The target is a cupin type-2 domain-containing protein from Sulfolobaceae, possibly a single domain of it.

Target sequence: MDYYLSNISKVEKQKVPIKGSKGAYIQWLVTKNEGAHYAVRRFTLEPNGVIPMHTHKYQETVVIVKGKCKVCVADKTYELKDGDYIFIDGGVKHAFVNYDKELEFFCIIDYPDDMSIQTIDEKCD

Starting nanobody (both chains numbered sequentially): QVQLQESGGGLVQPGGSLRLSCAASGSTSDILLMGWYRQPPGKQREWVATIYWMVPEFYADSVKGRFAISRDNAKNTVYLQMNDLKPEDTAVYYCNAQTTDEESWGQGTQVTVSS

Here is the predicted structure of the unmutated complex.
Amino acid sequence: MDYYLSNISKVEKQKVPIKGSKGAYIQWLVTKNEGAHYAVRRFTLEPNGVIPMHTHKYQETVVIVKGKCKVCVADKTYELKDGDYIFIDGGVKHAFVNYDKELEFFCIIDYPDDMSIQTIDEKCD
Amino acid sequence: QVQLQESGGGLVQPGGSLRLSCAASGSTSDILLMGWYRQPPGKQREWVATIYWMVPEFYADSVKGRFAISRDNAKNTVYLQMNDLKPEDTAVYYCNAQTTDEESWGQGTQVTVSS
């Protein structure tokens, strides 16, 4: 396919499939199904929404487009707001926590040989 | 809670095909993704394929083009179609399911590829 044009409103939200997730939703916008060698995903976290500490081999870049996000990454904690972005290398543990109004971010990932996700029993404080 | 039961394993010659099934029961409306893992003799469990509820599906490089994961939502069942099987595909194959509350595993089904 030479190109793919659509709108986010046409993509059904799914719950984030990470154990302990709360008020967190994902939309898969562009994937290998459109011919890409990466995926573009949209995340929406409700107030008090959480994506708990986890890791995976795929890399990701997160761009905050609405709201504020507490990000735990490696052994550090950061507060990100709209316009902020972070690259998280494969294997680095991370979590996203929303203590405020509705949070929206985009996430771009690559496709390594292992796409599985491992949960980590560690809180993002 | 979600219970998983695999079936379809067996003995097959190199180049042959098998289809594994994983039937889910219990709180199946809460399942957000399912996948297949395998444990070769004397090795650690390794990821094979994942299928998300609506989209997408992903494969390990070692099985791309030979294996296909699919699902039948009416039966709450996920399949792994394995074609062009090789001796290195010999393993116990485990089904996995994820919800927001739990990760569930089946008991495994043996696949043996041997002449």

All structures and binding effects described here are computed estimates, and only experiments could confirm them.

The first candidate carried L32F/V55M. The binder's Leu32, in CDR1, lay against target Lys15 and Pro17, while Val55, in CDR2, grazed target Gln14, Trp28 and Asn33. Predicted affinity fell sharply, and the starting design remained the parent sequence. No reliable binding position emerged, so crowding by either longer side chain was only a possibility.

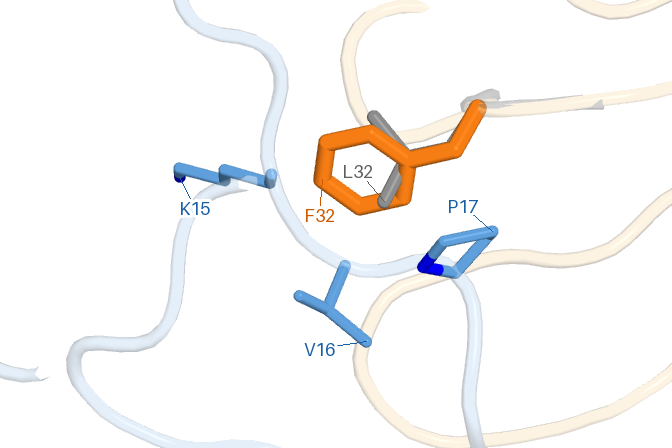
L32F overlaid on the parent's pose near target Lys15, Val16 and Pro17, with the old side chain gray, the new one orange and target residues blue. In every panel, a dashed line is a polar contact in that particular model; the text goes by what most predictions agree on, which may be fewer bonds.

Y52R/T100P changed Tyr52 in CDR2, which rested on target Pro17 and Trp28, and Thr100 in CDR3, which touched target Lys15 and made a backbone-to-backbone hydrogen bond with target Gly20. This candidate ranked far lower and could not be placed with confidence. Arginine would bring charge to a nonpolar patch, and proline lacks a backbone NH, so either edit could have been responsible.

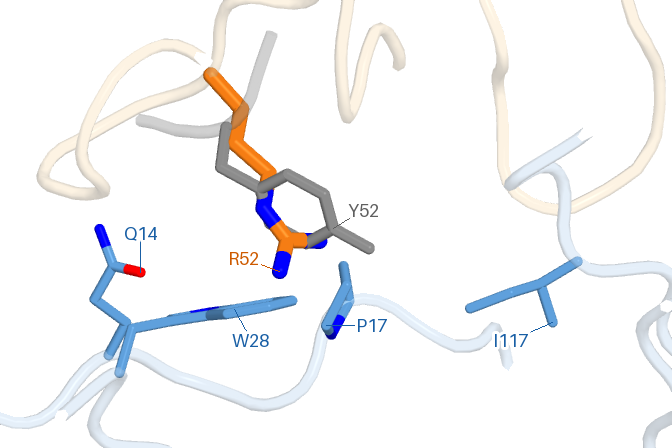
Y52R beside target Gln14, Pro17, Trp28 and Ile117.

Y52W/V55P revisited Tyr52, on target Pro17 and Trp28, and Val55, at the fringe of target Gln14, Trp28 and Asn33. The modelled interaction got stronger, and this became the parent sequence. Trp52 kept the tyrosine's partners and added target Ile26, while Pro55 only brushed target Gln14 and Asn33. The broader ring may have covered the hydrophobic patch better, and proline may have stiffened the loop, but their contributions were not separated.

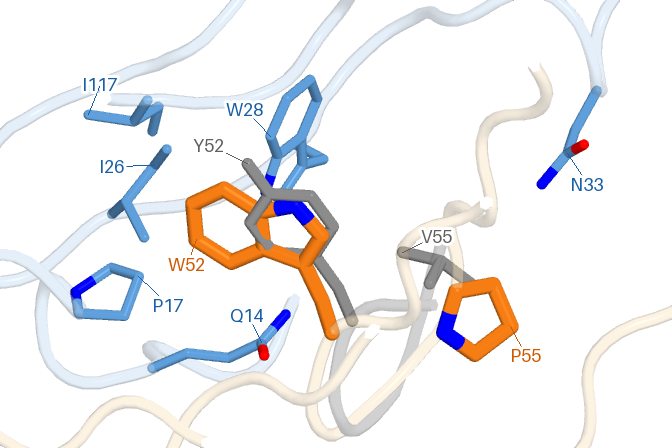
Y52W/V55P among target Gln14, Pro17, Ile26, Trp28, Asn33 and Ile117.

M54T/P56F also lay in CDR2, where Met54 leaned on target Gln14 and formed a backbone hydrogen bond with it, and Pro56 sat against target Trp28. The pair came out behind in the prediction. Thr54 still hydrogen-bonded to Gln14 but no longer nestled against it, and Phe56 reached target Trp28, Thr31 and Asn33. That wider reach perhaps failed to offset the loss of methionine's long side chain.

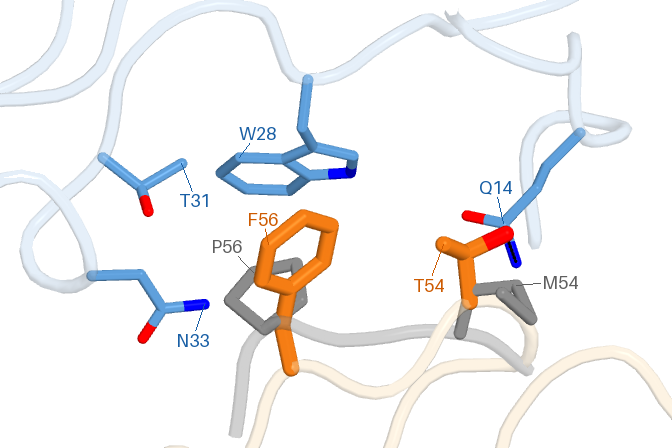
M54T/P56F with target Gln14, Trp28, Thr31 and Asn33.

T100L altered only the binder residue whose backbone bonded to target Gly20. It was predicted to destabilize the complex severely, leaving no dependable pose. Threonine branches at its beta carbon, which favors an extended backbone; leucine is longer and branches farther out, and may have fitted poorly against this target loop.

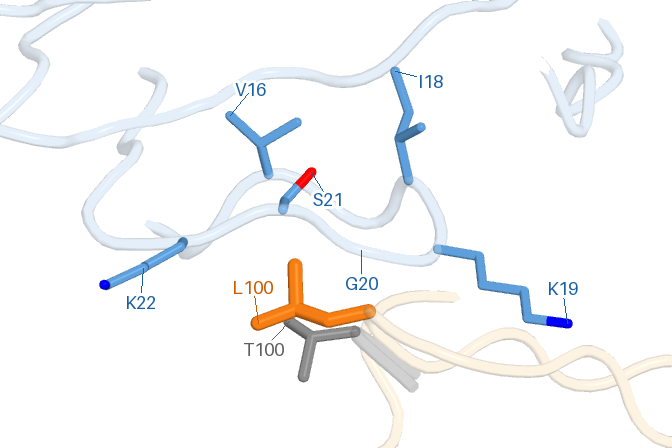
T100L superimposed on the parent's pose by target Val16 and Ile18 through Lys22.

In F58R/T100D, the edits replaced CDR2's Phe58, lodged among target Trp28, Lys32, Tyr111 and Met115, and Thr100, the partner of target Gly20. The modelled interaction became much weaker, and its geometry was uncertain. A positive charge would plausibly be unwelcome in a largely hydrophobic site bordered by lysine, although the aspartate could have contributed.

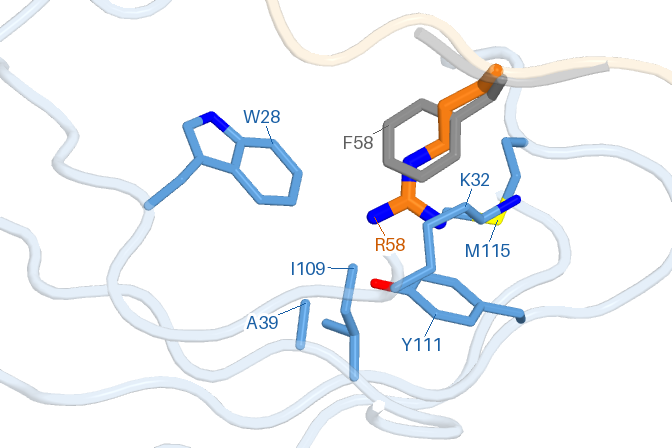
F58R overlaid on the parent's pose amid target Trp28, Lys32, Ala39, Ile109, Tyr111 and Met115.

M54A/Q98G shortened Met54, which touched and hydrogen-bonded to target Gln14, and CDR3's Gln98, which skimmed target Pro17 and Ile117. Predicted affinity fell. Ala54 hardly reached Gln14, Gly98 made no lasting contact, and the binder's Phe58 lost its hold on target Lys32. Trimming both side chains probably removed useful surface, and glycine may have loosened CDR3.

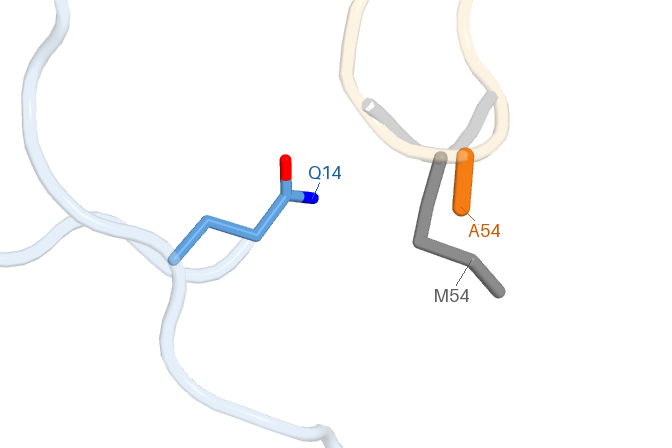
M54A next to target Gln14.

E57G removed the side chain of Glu57, a CDR2 residue in only faint contact with target Lys32. The candidate came out far behind in the prediction, with no trustworthy placement. So light a contact did not explain this; glycine's flexibility or the loss of a negative charge near the lysine might have mattered.

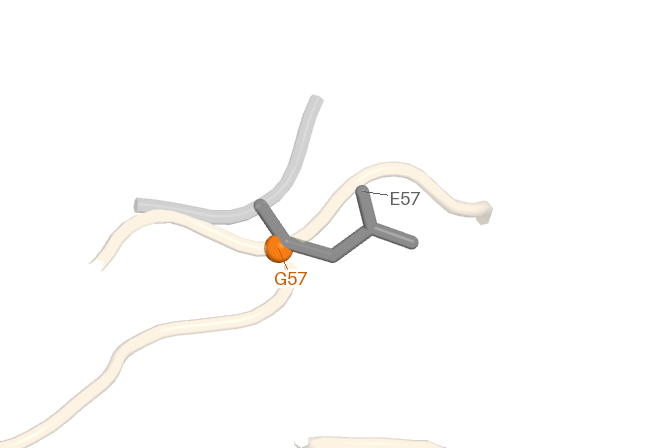
E57G on the parent's pose, with no target residue near enough to draw.

F58L/T100D again changed Phe58, which contacted target Trp28, Lys32, Tyr111 and Met115, along with Thr100, bonded to target Gly20. It ranked lower than the parent sequence. Leu58 retained Tyr111 and Met115 but lost Trp28 and Lys32, suggesting that it was too small to span the site. Asp100 preserved the backbone bond, so aspartate there did not by itself rule out a defined complex.

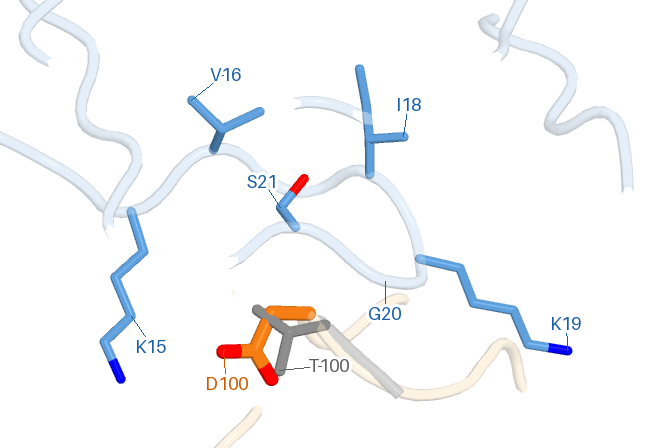
T100D alongside target Lys15, Val16 and Ile18 through Ser21.

L33Y/E57Q exchanged CDR1's Leu33, which lay on target Pro17, and Glu57, just within reach of target Lys32. Predicted affinity dropped steeply, and the model settled on no clear arrangement. Tyrosine may have been too bulky beside Pro17, but the accompanying loss of charge could also have been costly.

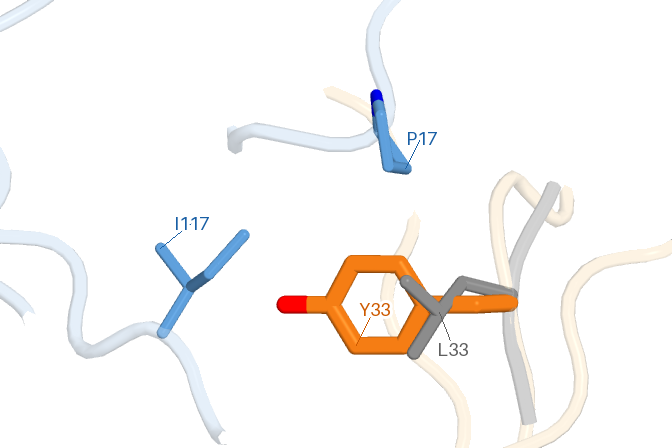
L33Y superimposed on the parent's pose near target Pro17 and Ile117.

Y59R/T100D paired an edit at CDR2's Tyr59, which had no persistent target contact, with another at Thr100, opposite target Gly20. The prediction put this candidate far behind and could not position it reliably. Because Asp100 had allowed a defined complex alongside Leu58, suspicion fell on Arg59 or the combination, though the contacts offered no explanation.

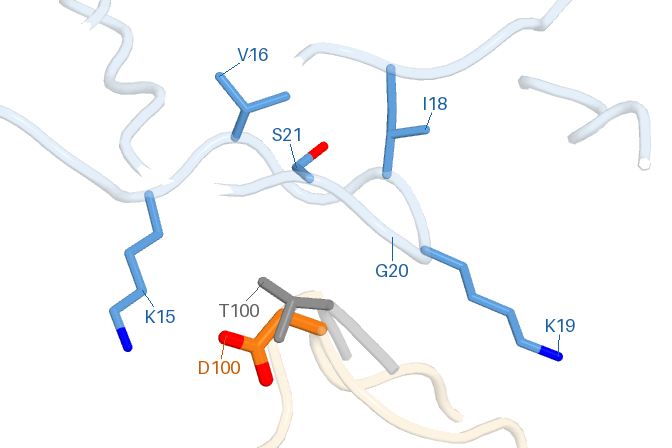
T100D near target Lys15, Val16 and Ile18 through Ser21.

W53P/F58W replaced CDR2's Trp53, which grazed target Gln14, and Phe58, set among target Trp28, Lys32, Tyr111 and Met115. Together the edits were predicted to destabilize the complex. Both new residues kept the same partners, so the contacts left the decline unexplained. Proline might have strained the loop, or tryptophan might have fitted less neatly than phenylalanine.

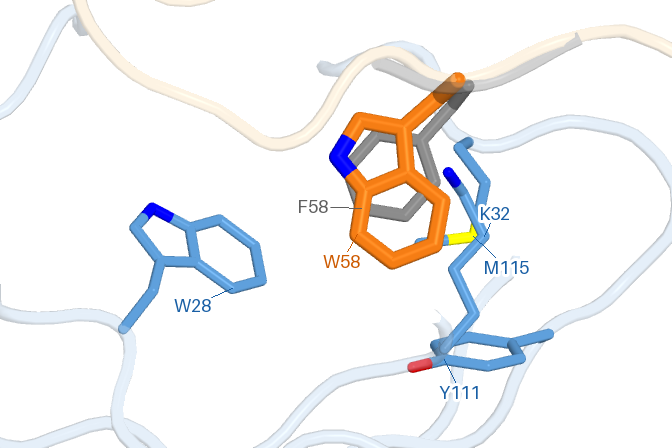
F58W surrounded by target Trp28, Lys32, Tyr111 and Met115.

E57F put an aromatic ring in place of the glutamate that brushed target Lys32. The modelled interaction got weaker. Phe57 touched the lysine just as lightly, so the edit seemingly gave up a favorable charge without burying much hydrophobic surface in return.

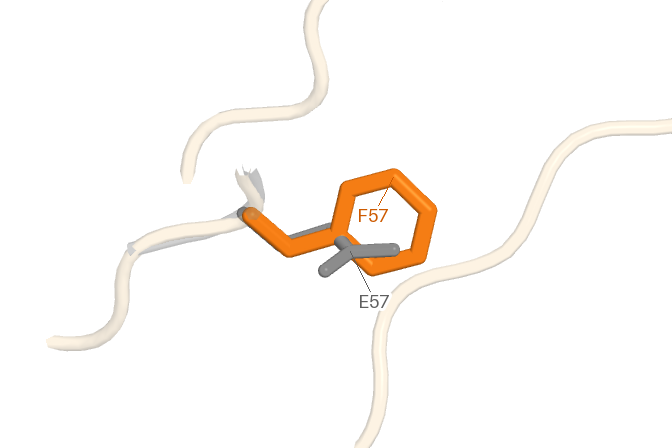
E57F, with no target residue close enough to be shown.

T100V/E103D changed Thr100, with its backbone bond to target Gly20, and Glu103, a CDR3 residue with no regular target contact. Predicted affinity rose, making this the new parent sequence. Val100 kept the bond, and Asp103 stayed clear of the target. In the binder's framework, Trp47 gained contact with target Asp113, and Asp61 gained a backbone hydrogen bond to it. Valine shares threonine's size and branching, which may explain its acceptance, but neither edit could be credited alone.

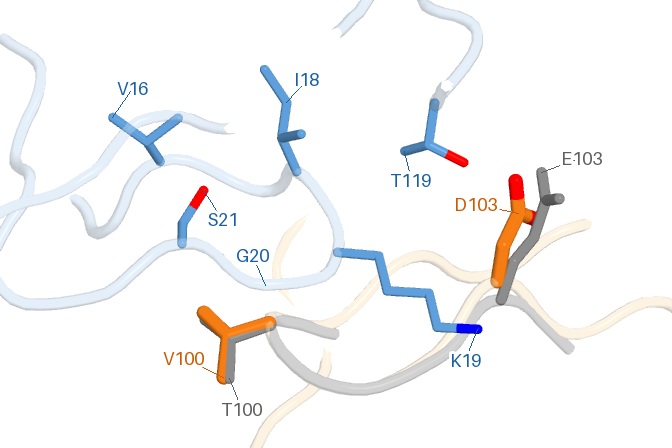
T100V/E103D with target Val16, Ile18 through Ser21, and Thr119.

P56I replaced the proline that now rested on target Trp28 and Thr31. The candidate came out ahead in the prediction and was carried forward as the parent sequence. Ile56 kept those contacts and added target Lys32. Elsewhere, binder Leu32 met target Gln14, Met54 met target Trp28, and Pro55 formed a backbone hydrogen bond with target Asn33. In exchange, Trp52 left target Ile26, Met54 left target Glu12, and Trp53 lost a backbone bond to target Gln14. Isoleucine probably filled the site better while letting CDR2 resettle.

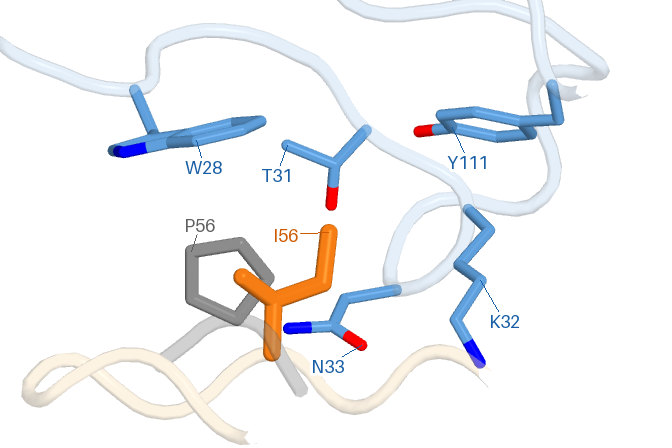
P56I against target Trp28, Thr31, Lys32, Asn33 and Tyr111.

L33F/I56T altered Leu33, on target Pro17, and Ile56, on target Trp28, Thr31 and Lys32. It ranked far lower, and no convincing complex was found. A ring at binder position 33 may again have caused crowding, while the smaller, polar threonine may have covered Trp28 poorly.

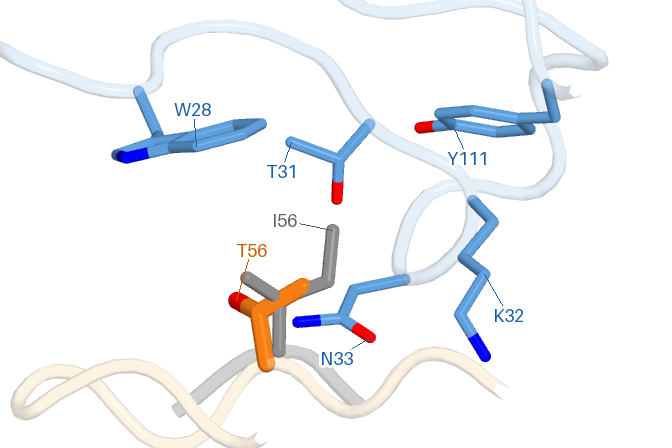
I56T overlaid on the parent's pose by target Trp28, Thr31, Lys32, Asn33 and Tyr111.

The best design overall carried Y52W/V55P/P56I/T100V/E103D. It ranked far higher than the starting nanobody and had a confidently predicted interface.

Final sequence: QVQLQESGGGLVQPGGSLRLSCAASGSTSDILLMGWYRQPPGKQREWVATIWWMPIEFYADSVKGRFAISRDNAKNTVYLQMNDLKPEDTAVYYCNAQTVDEDSWGQGTQVTVSS

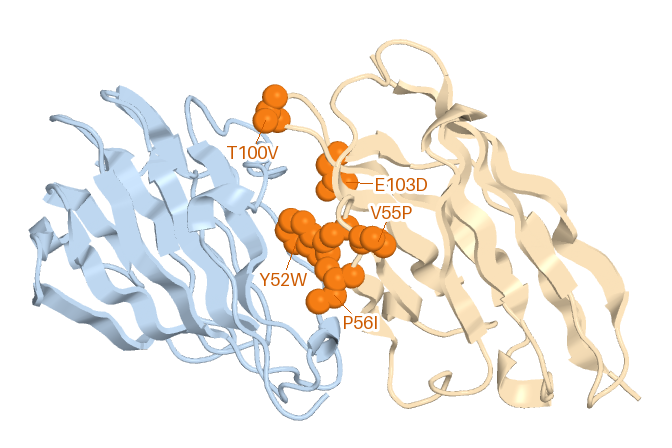
The final complex, with the target pale blue, the binder pale orange and side chains that differ from the start as orange spheres.

For this target, the predictions favor hydrophobic side chains of well-matched size around its Pro17 and Trp28. In the best design, CDR2 supplied Trp52 against target Pro17, Trp28 and Ile117, Met54 and Ile56 against Trp28, and Phe58 among target Trp28, Lys32, Tyr111 and Met115. The backbones of Pro55 and Glu57 bonded to target Asn33 and Lys32. In CDR1, Leu32 and Leu33 covered target Pro17, and Asp30 formed a salt bridge with target Lys15. The framework's Trp47 lay along target Asp113 through Ser116, with Tyr37 also on Ser116.

The predictions also favor keeping glutamate at binder position 57 and a compact, beta-branched residue at 100, whose backbone pairs with target Gly20. The clearest edits to avoid, each tested alone, were glycine or phenylalanine at 57 and leucine at 100. Aromatic rings at binder positions 32 or 33, arginine at 52, 58 or 59, shorter side chains at 54 and other replacements for Phe58 were also disfavored, though only in combination with other edits.